Designing an antibody Fv against an Ensifer CSD domain-containing protein

The target is a CSD domain-containing protein from Ensifer: MITGTIMRFDFNRGYGFVQPEDGSRAVYVDARALYRSGIKSIFPGQTFRFEIWKDEKGRIAARNLRL

The starting Fv, with each chain numbered sequentially: VH: QVQLVQSGAEVKKPGSSVKVSCKASGGSISDGGVSWVRQAPGQGLEWMGWIIPKYSLTNYAQKFQGRVIITADESSNTAYMELNSLKSEDTAVYYCAKPPPPDDDSDDMDDSGIFAIWGQGTMVTVSS VL: DIVLTQTPLSLPVSLGDQASISCRSSQSVLLSNGINLLHWYLQKPGQSPKLLIYKASNRESGVPDRFSGSGSGTDFTLKISRVEAEDLGVYFCSQNYNGLPTTFGAGTKLELK

This is the structural model for those sequences.
């Protein structure tokens, strides 16, 4: 589990990025990952704990996000 | 092109709630996101929040956090905005709006705040 | 939140005049890829807003070429080369920079002298 902050989230395309607090590269997150994590609402600057994984398309992405 | 048709005007008392509907036709409510924007009489436009209907994921403007609930029902092709604990300063026309349909091949996050499609507006009057 | 300041708030014109409306942003709305996330709407009396210009300078489909947008970063201008009666109403600028909350300018009322 790492901690990061939502940088950007495009509500029309349903994805955004989480910036890890350690300064490492921003991590892709989509509305499906948020939905599967039980997150129903987000706001700018919101902090999450999450896991990094390689998704089925080979992307380095966030999953199992929690507040 | 998608059209957005909203529910009719409402007169409410302070402390009550209102729920405005926004029905899509000619396309899906879930084809991209939905924003809600209001306009007090003689005033400018104020963004309230957005929803991704497919996942019911919301983001609310800080001013409305705790009072606004935005929802969507894919089976009725309708989005809703509920505003609770109404005050006289909530008297406004409430609009739903959508960006252009998203394209599949762009990773640029630059279209979501471009409101190409607007509902006709719903007047909500809050008075004793 | 990004504050958008429009000037003037009221712009009296005669038909056929050239009109110019300014929108200044409290911080840059220019993305690293060169796109300005600033847009213009016209709201005619009794109507919903209608998109005119998106990303500073792109005309929406069906918008006459007498409308043009320009500017970058913090300073933006909407120009109407020859005002027609159907152009009267209130003009709003708007921004959606980089995941920040969408905000609007206070509006500029274009009205007959």
């Amino acid at each position: 589990m790492i901690t990061g902050t939502i940088m950007r989230f495009d509500f029309n395309r349903g994805y955004g990025f989480v910036q890890p607090e350690d300064g490492s590269r921003a991590v892709y997150v989509d509305a499906r990952a948020l939905y599967r994590s039980g997150i129903k609402s987000i706001f700018p600057g919101q902090t999450f704990r999450f896991e990094i994984w390689k998704d089925e398309k080979g992307r380095i992405a966030a999953r199992n996000l929690r507040l | 092109q998608v059209q957005l048709v909203q529910s009719g005007a409402e007169v409410k008392k302070p402390g009550s709630s209102v729920k405005v509907s926004c029905k899509a036709s000619g396309g899906s409510i879930s084809d991209g996101g939905v924003s809600w924007v209001r306009q007090a009489p003689g005033q400018g436009l104020e963004w309230m929040g957005w929803i991704i209907p497919k996942y019911s994921l919301t983001n609310y403007a800080q001013k409305f956090q705790g009072r606004v609930i935005i929802t969507a029902d894919e089976s009725s092709n309708t989005a809703y905005m509920e505003l609770n604990s109404l005050k006289s300063e909530d008297t406004a026309v409430y609009y739903c709006a959508k960006p252009p349909p998203p394209d599949d091949d762009s990773d640029d996050m630059d279209d979501s705040g471009i409101f190409a499609i607007w509902g006709q507006g719903t007047m909500v009057t809050v008075s004793s | 939140d990004i504050v958008l300041t429009q000037t003037p708030l009221s712009l009296p014109v005669s038909l056929g005049d050239q009109a110019s409306i300014s929108c200044r942003s409290s911080q840059s709305v220019l993305l690293s890829n060169g796109i300005n996330l600033l847009h213009w709407y016209l709201q005619k009396p009794g109507q919903s807003p209608k998109l005119l210009i998106y990303k500073a300078s792109n005309r929406e489909s069906g918008v006459p070429d007498r409308f043009s947008g320009s500017g970058s970063g913090t300073d933006f201008t909407l120009k109407i080369s020859r005002v027609e009666a159907e152009d009267l109403g209130v003009y709003f600028c708007s921004q959606n920079y980089n995941g920040l909350p969408t905000t609007f300018g206070a509006g500029t009322k274009l009205e007959l002298k």

All structures and binding effects here are computed predictions, untested by experiment.

What happens when heavy P102Q and heavy D110P are made together? The design ranks lower than the start, which remains the working design. Heavy Q102 keeps proline's contact with target N12 and adds packing and a hydrogen bond to target R13, while heavy position 110 only grazes target D10 before and after. The contacts do not explain the decline, and neither edit can be blamed alone.

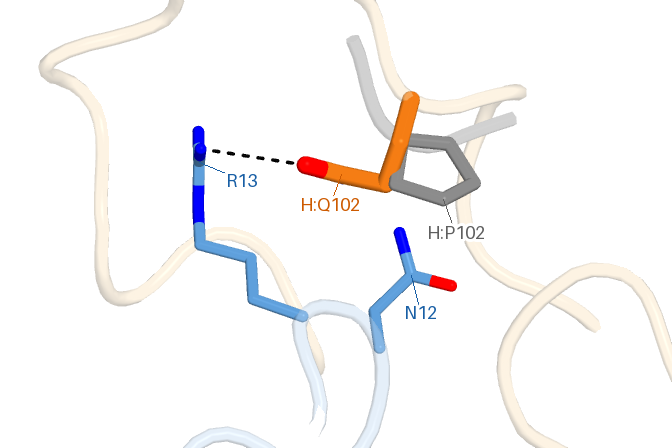
Heavy P102Q beside target N12 and R13, with the old side chain gray, the new one orange and target residues blue. Here and below, any dashes link polar atoms that lie close in one sampled model; a bond that most other predictions lack is treated as absent in the text.

How does heavy G33S, in CDR-H1, affect the design? Predicted affinity decreases, so glycine stays. Serine preserves the backbone hydrogen bond to target N12 and adds contact with target F11, but the surrounding packing shifts. There may be little room for a side chain here.

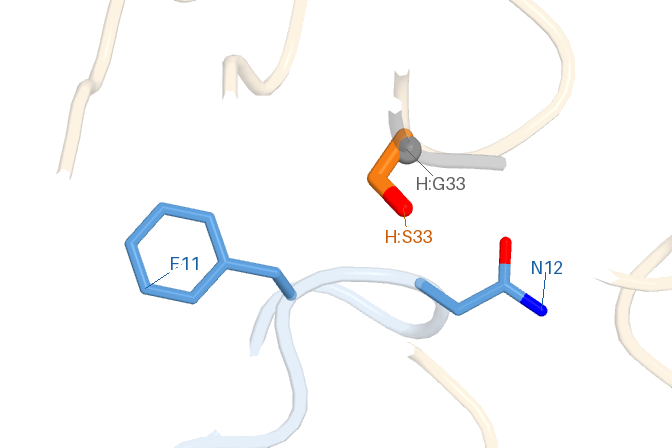
Heavy G33S beside target F11 and N12.

What does heavy D110H do in CDR-H3? It is predicted to be neutral and is not kept. Where aspartate only brushes target D10, histidine gives a backbone hydrogen bond to it, and heavy S106 and S112 gain hydrogen bonds too. Such bonds may do little more than replace those made with water.

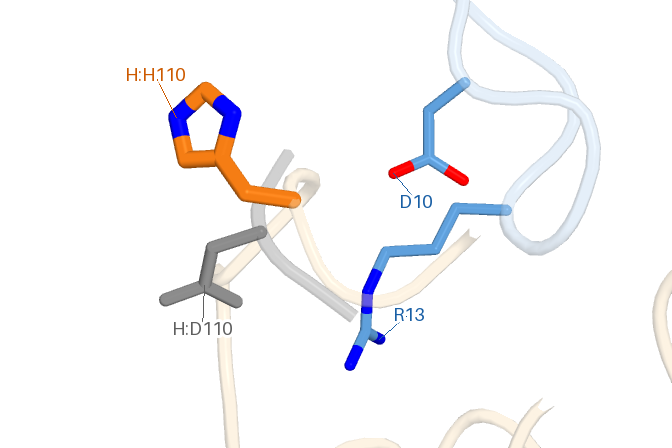
Heavy D110H with target D10 and R13.

How does heavy N59V, in CDR-H2, fare? It ranks higher and becomes the working design. Valine retains asparagine's contact with target I42 and also reaches target F11. Nearby, heavy L57 and light L100 gain packing while heavy W50 and P99 lose some. A nonpolar side chain probably suits this hydrophobic patch better than an amide does.

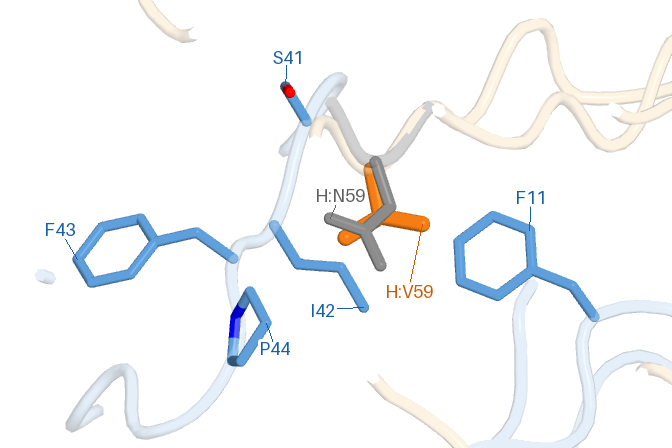
Heavy N59V among target F11, S41, I42, F43 and P44.

What follows from removing a CDR-H3 side chain with heavy S112G? The design is predicted to bind worse and is dropped. Serine lightly touches target D10, F11 and N12, and glycine loses the touch on F11. That small difference explains little, though glycine may make the loop more flexible and costlier to order.

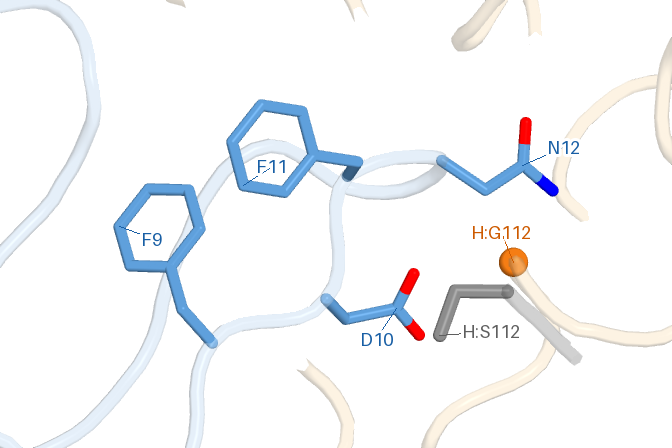
Heavy S112G near target F9, D10, F11 and N12.

What is the effect of heavy P99K, earlier in the same loop? Predicted affinity decreases sharply, and proline stays. Proline rests against target N12, whereas lysine hardly reaches it, and neighboring heavy P100 loses its backbone hydrogen bond to that residue. The rigid ring likely holds this stretch in position.

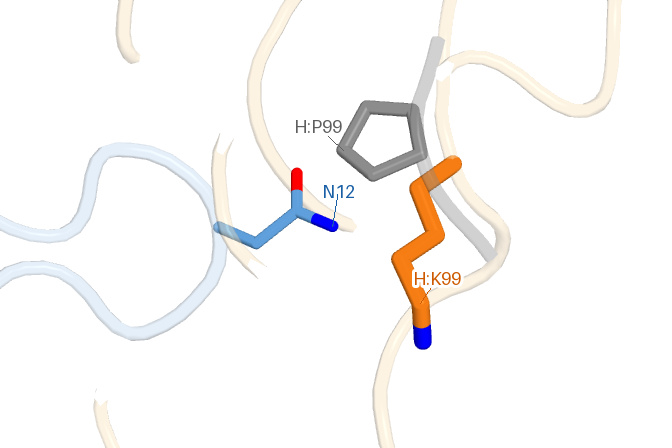
Heavy P99K beside target N12.

How do heavy Y55Q and heavy T58L act together in CDR-H2? The design ranks far lower and is discarded. In the working design, heavy Y55 lies against target A31, R32 and Y35 on a helix, while heavy T58 pairs its backbone with target K40 and I42 and hydrogen-bonds to target S41. The edited binder cannot be placed reliably, so its contacts are unknown. Losing the aromatic ring, the threonine hydroxyl or both could be responsible.

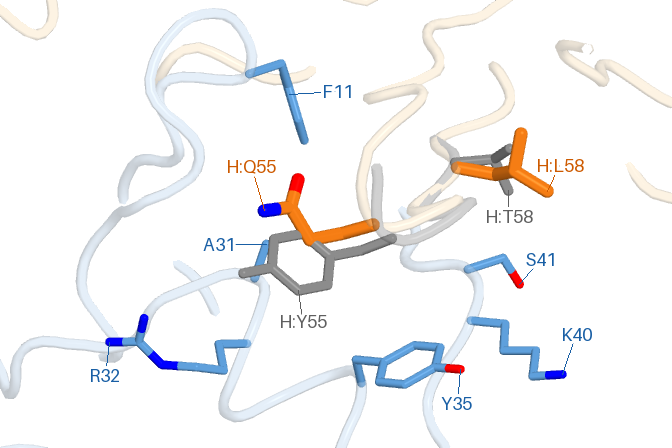
Heavy Y55Q and T58L with target F11, A31, R32, Y35, K40 and S41.

What about heavy I52V in CDR-H2 with light P101T in CDR-L3? The pair is predicted to be beneficial, and both edits join the working design. Each position keeps its partner, target F11 for heavy V52 and target P44 for light T101. Elsewhere, heavy P102 and S112 settle against target N12, and light L100 trades target F11 for target I6. The gain may come from this repacking, but cannot be assigned to either edit.

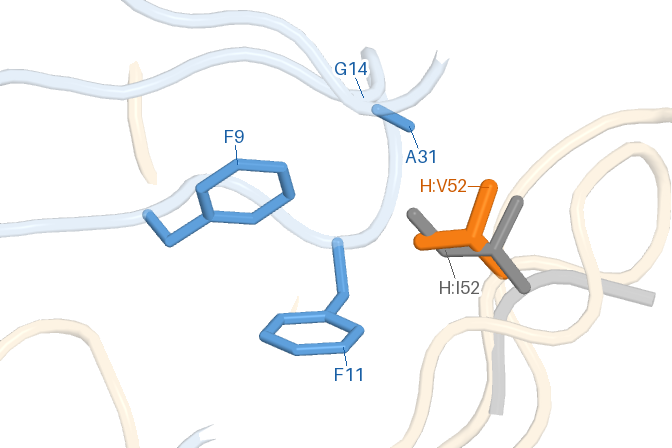
Heavy I52V among target F9, F11, G14 and A31.

What does removing a charge with heavy D110Q do? The ranking is about the same, so aspartate stays. In the working design it forms a salt bridge with target R8 but also sits near the negative target D10. Glutamine merely skims D10, and the lost attraction and relieved repulsion may cancel.

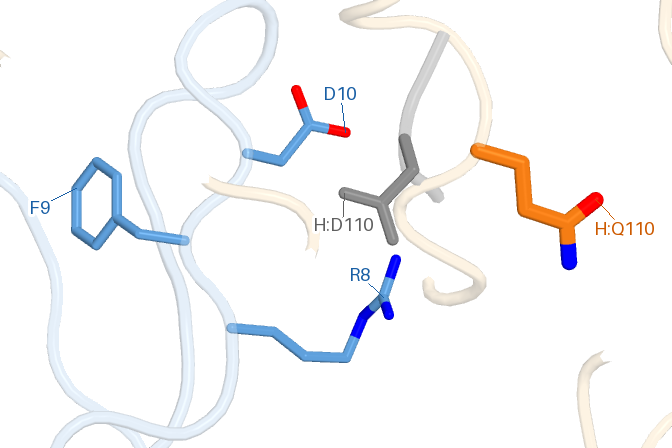
Heavy D110Q near target R8, F9 and D10.

And what does adding a charge to CDR-L3 with light N98E do? Predicted affinity is essentially unchanged, and the edit is left out. Like asparagine, glutamate makes only glancing contact with target M7 and R8, forming no salt bridge. Light G99 gains a backbone hydrogen bond with target F9, without evident benefit.

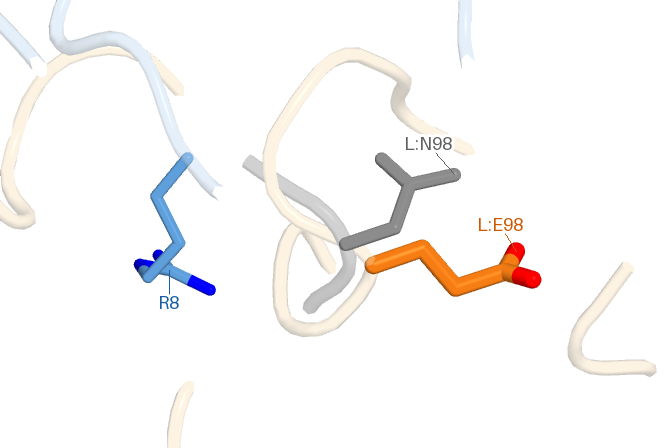
Light N98E beside target R8.

How does light T102I, further along CDR-L3, fare? Predicted affinity increases, and the edit is carried forward. Threonine has no consistent contact with the target, but isoleucine packs against target F11, and light N98 now pairs its backbone with target F9. The larger, nonpolar side chain plausibly covers more of the F11 ring and helps seat the loop.

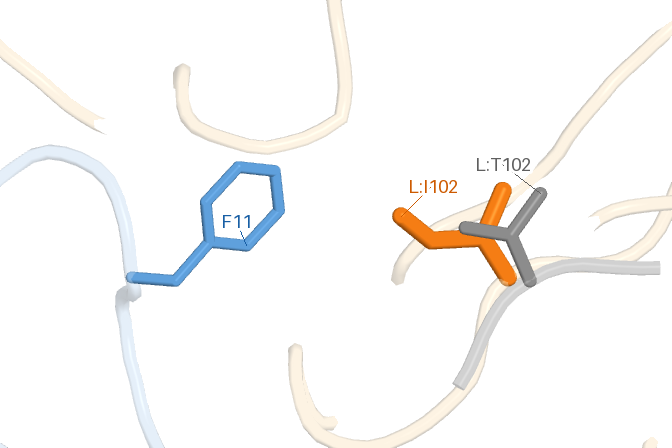
Light T102I beside target F11.

What comes of enlarging a CDR-H2 side chain with heavy L57W? The design is predicted to bind much worse, so leucine stays. Leucine fits among target F9, A31, L34 and I42. Tryptophan gives up A31, reaches target F11 and K40, and hydrogen-bonds to the backbone of target I39. Light N98, however, loses its pairing with target F9, suggesting that the bulky ring shifts how the target sits across both chains.

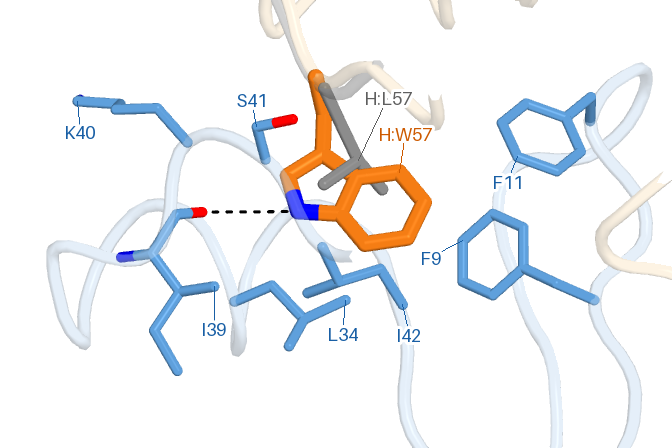
Heavy L57W among target F9, F11, L34, I39, K40 and I42.

What happens with heavy G32L in CDR-H1 plus light G99D in CDR-L3? The combination is predicted to be strongly deleterious and is rejected. Both glycines touch the target only lightly, as does the new leucine. The aspartate packs against target F9 and forms a salt bridge with target R8, but lies near the like-charged target D10. Backbone hydrogen bonds between heavy G33 and target N12 and between light N98 and target F9 disappear. Either edit may distort its loop, and repulsion may add to the cost.

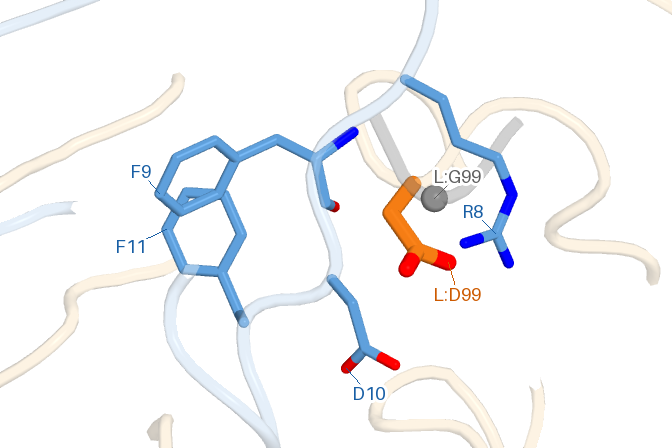
Light G99D with target R8, F9, D10 and F11.

How does the design respond to heavy T58S? It ranks lower, and threonine is retained. Serine keeps the backbone pairing with target K40 and I42 but loses the hydrogen bonds to target S41. Threonine's branched shape probably orients its hydroxyl and backbone. This also fits the earlier design containing heavy T58L, which has no hydroxyl there.

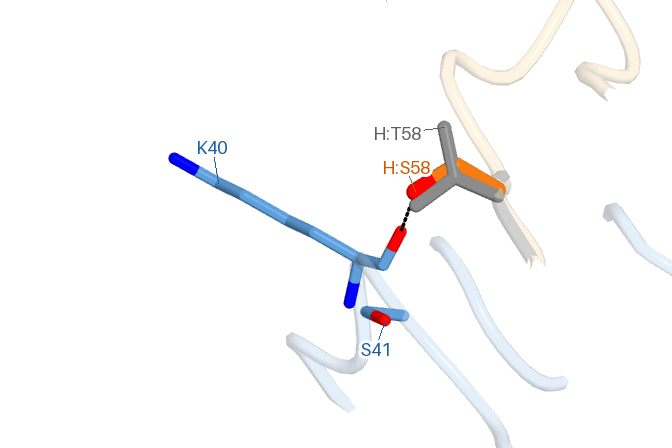
Heavy T58S beside target K40 and S41.

What does heavy M109K do in CDR-H3? It is predicted to be neutral, and methionine stays. Methionine spreads over target R8, F9, D10, Y15, G16 and F17, whereas lysine packs only against target R13. The contacts do not explain why losing so much packing costs so little.

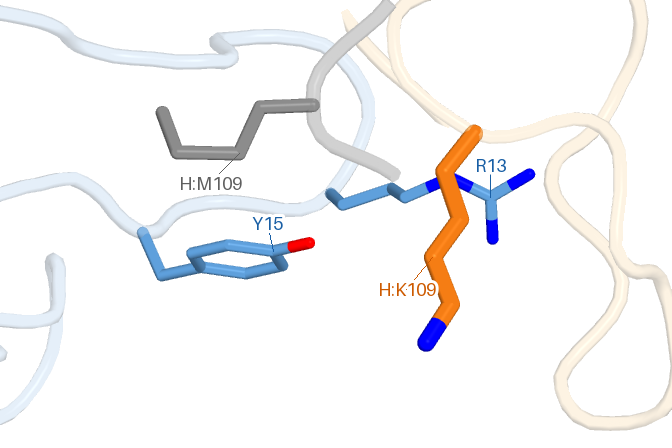
Heavy M109K near target R13 and Y15, with the old binder laid onto the new pose.

Where does heavy S112N rank? It comes out about level with the working design and is not adopted. Serine by now packs against target D10, F11 and N12, while asparagine keeps only D10. Given the glycine result, having a side chain here may matter more than its exact contacts.

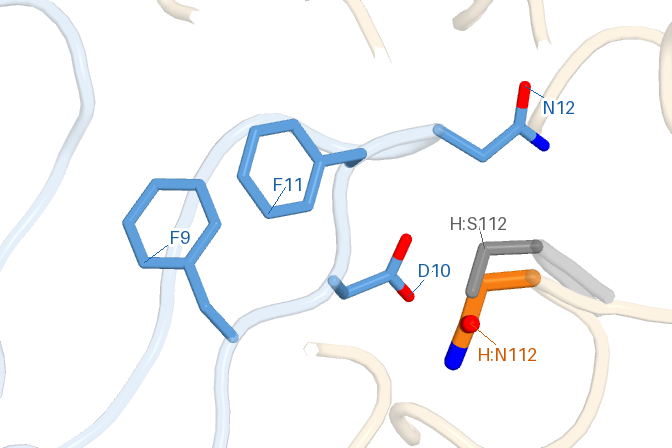
Heavy S112N near target F9, D10, F11 and N12.

What results from pairing heavy G33N with heavy S112R? Predicted affinity decreases steeply, and neither edit is kept. Arginine forms a salt bridge with target D10 and still lies against target F11 and N12. Asparagine meets target F11, but target N12 loses its backbone hydrogen bonds with heavy positions 33 and 100, along with packing from heavy P102. Crowding at heavy position 33 would agree with the G33S result, though the arginine may contribute.

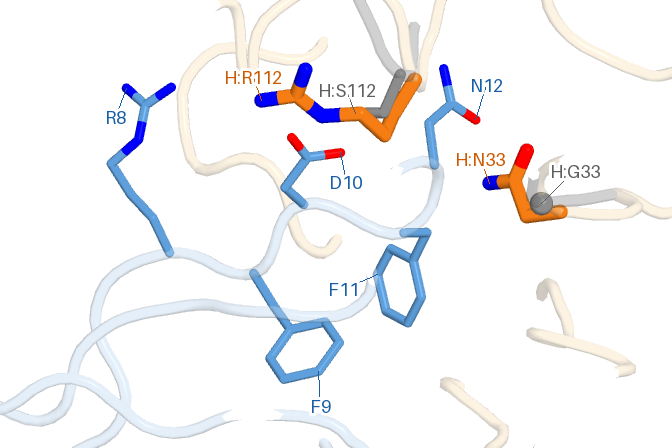
Heavy G33N and S112R with target R8, F9, D10, F11 and N12.

What is the effect of light L100F in CDR-L3? The design is predicted to bind about as well, so leucine remains. Both side chains contact target F9 and P44. Phenylalanine exchanges target I6 and I42 for target R8, F11 and F43, and adds backbone pairing with F9. This surface seems to accept either hydrophobic shape.

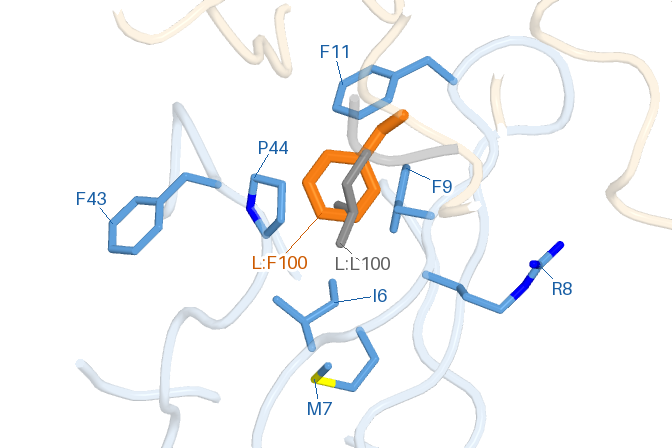
Light L100F among target I6, R8, F9, F11, F43 and P44.

The best design overall carries heavy I52V, heavy N59V, light P101T and light T102I. It ranks far higher than the start, and its interface is predicted with confidence.

Its sequence is: VH: QVQLVQSGAEVKKPGSSVKVSCKASGGSISDGGVSWVRQAPGQGLEWMGWIVPKYSLTVYAQKFQGRVIITADESSNTAYMELNSLKSEDTAVYYCAKPPPPDDDSDDMDDSGIFAIWGQGTMVTVSS VL: DIVLTQTPLSLPVSLGDQASISCRSSQSVLLSNGINLLHWYLQKPGQSPKLLIYKASNRESGVPDRFSGSGSGTDFTLKISRVEAEDLGVYFCSQNYNGLTITFGAGTKLELK

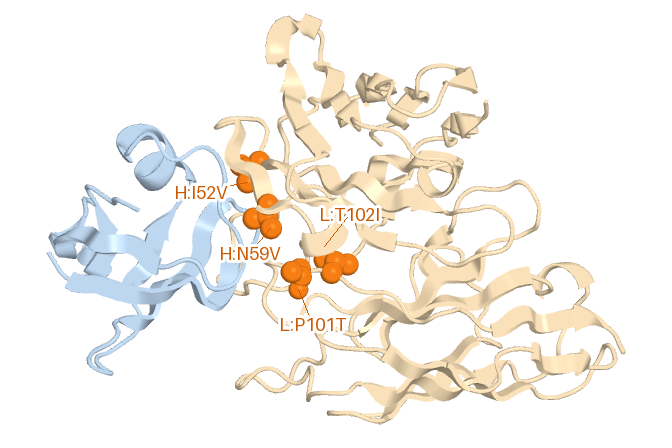
The whole final complex, with the target pale blue, the binder pale orange and side chains that differ from the start as orange spheres.

For this target, the predictions favor medium-sized nonpolar side chains around the patch formed by target F9, F11, I42 and P44. Heavy V59 and light I102 are the clearest examples, each replacing a polar residue, while heavy V52 and light T101 are supported only as a pair. Fit matters as well: light position 100 accepts leucine or phenylalanine, but heavy position 57 strongly prefers leucine to tryptophan.

Around that patch, the predictions favor preserving hydrogen bonds and the residues that appear to position them. Heavy T58 runs along target K40 to I42, heavy G33, P99 and P100 hold target N12, and the light N98 backbone pairs with target F9. The aromatic heavy Y55 on the target helix and the glycines at heavy 32 and light 99 also seem worth keeping, although none is edited alone.

The changes to avoid are added bulk at heavy 33 or 57, loss of proline at heavy 99 or threonine at heavy 58, and glycine at heavy 112. Charge changes near target R8 and D10 bring no predicted gain, and the designs that acquire a salt bridge there while losing backbone hydrogen bonds rank far lower.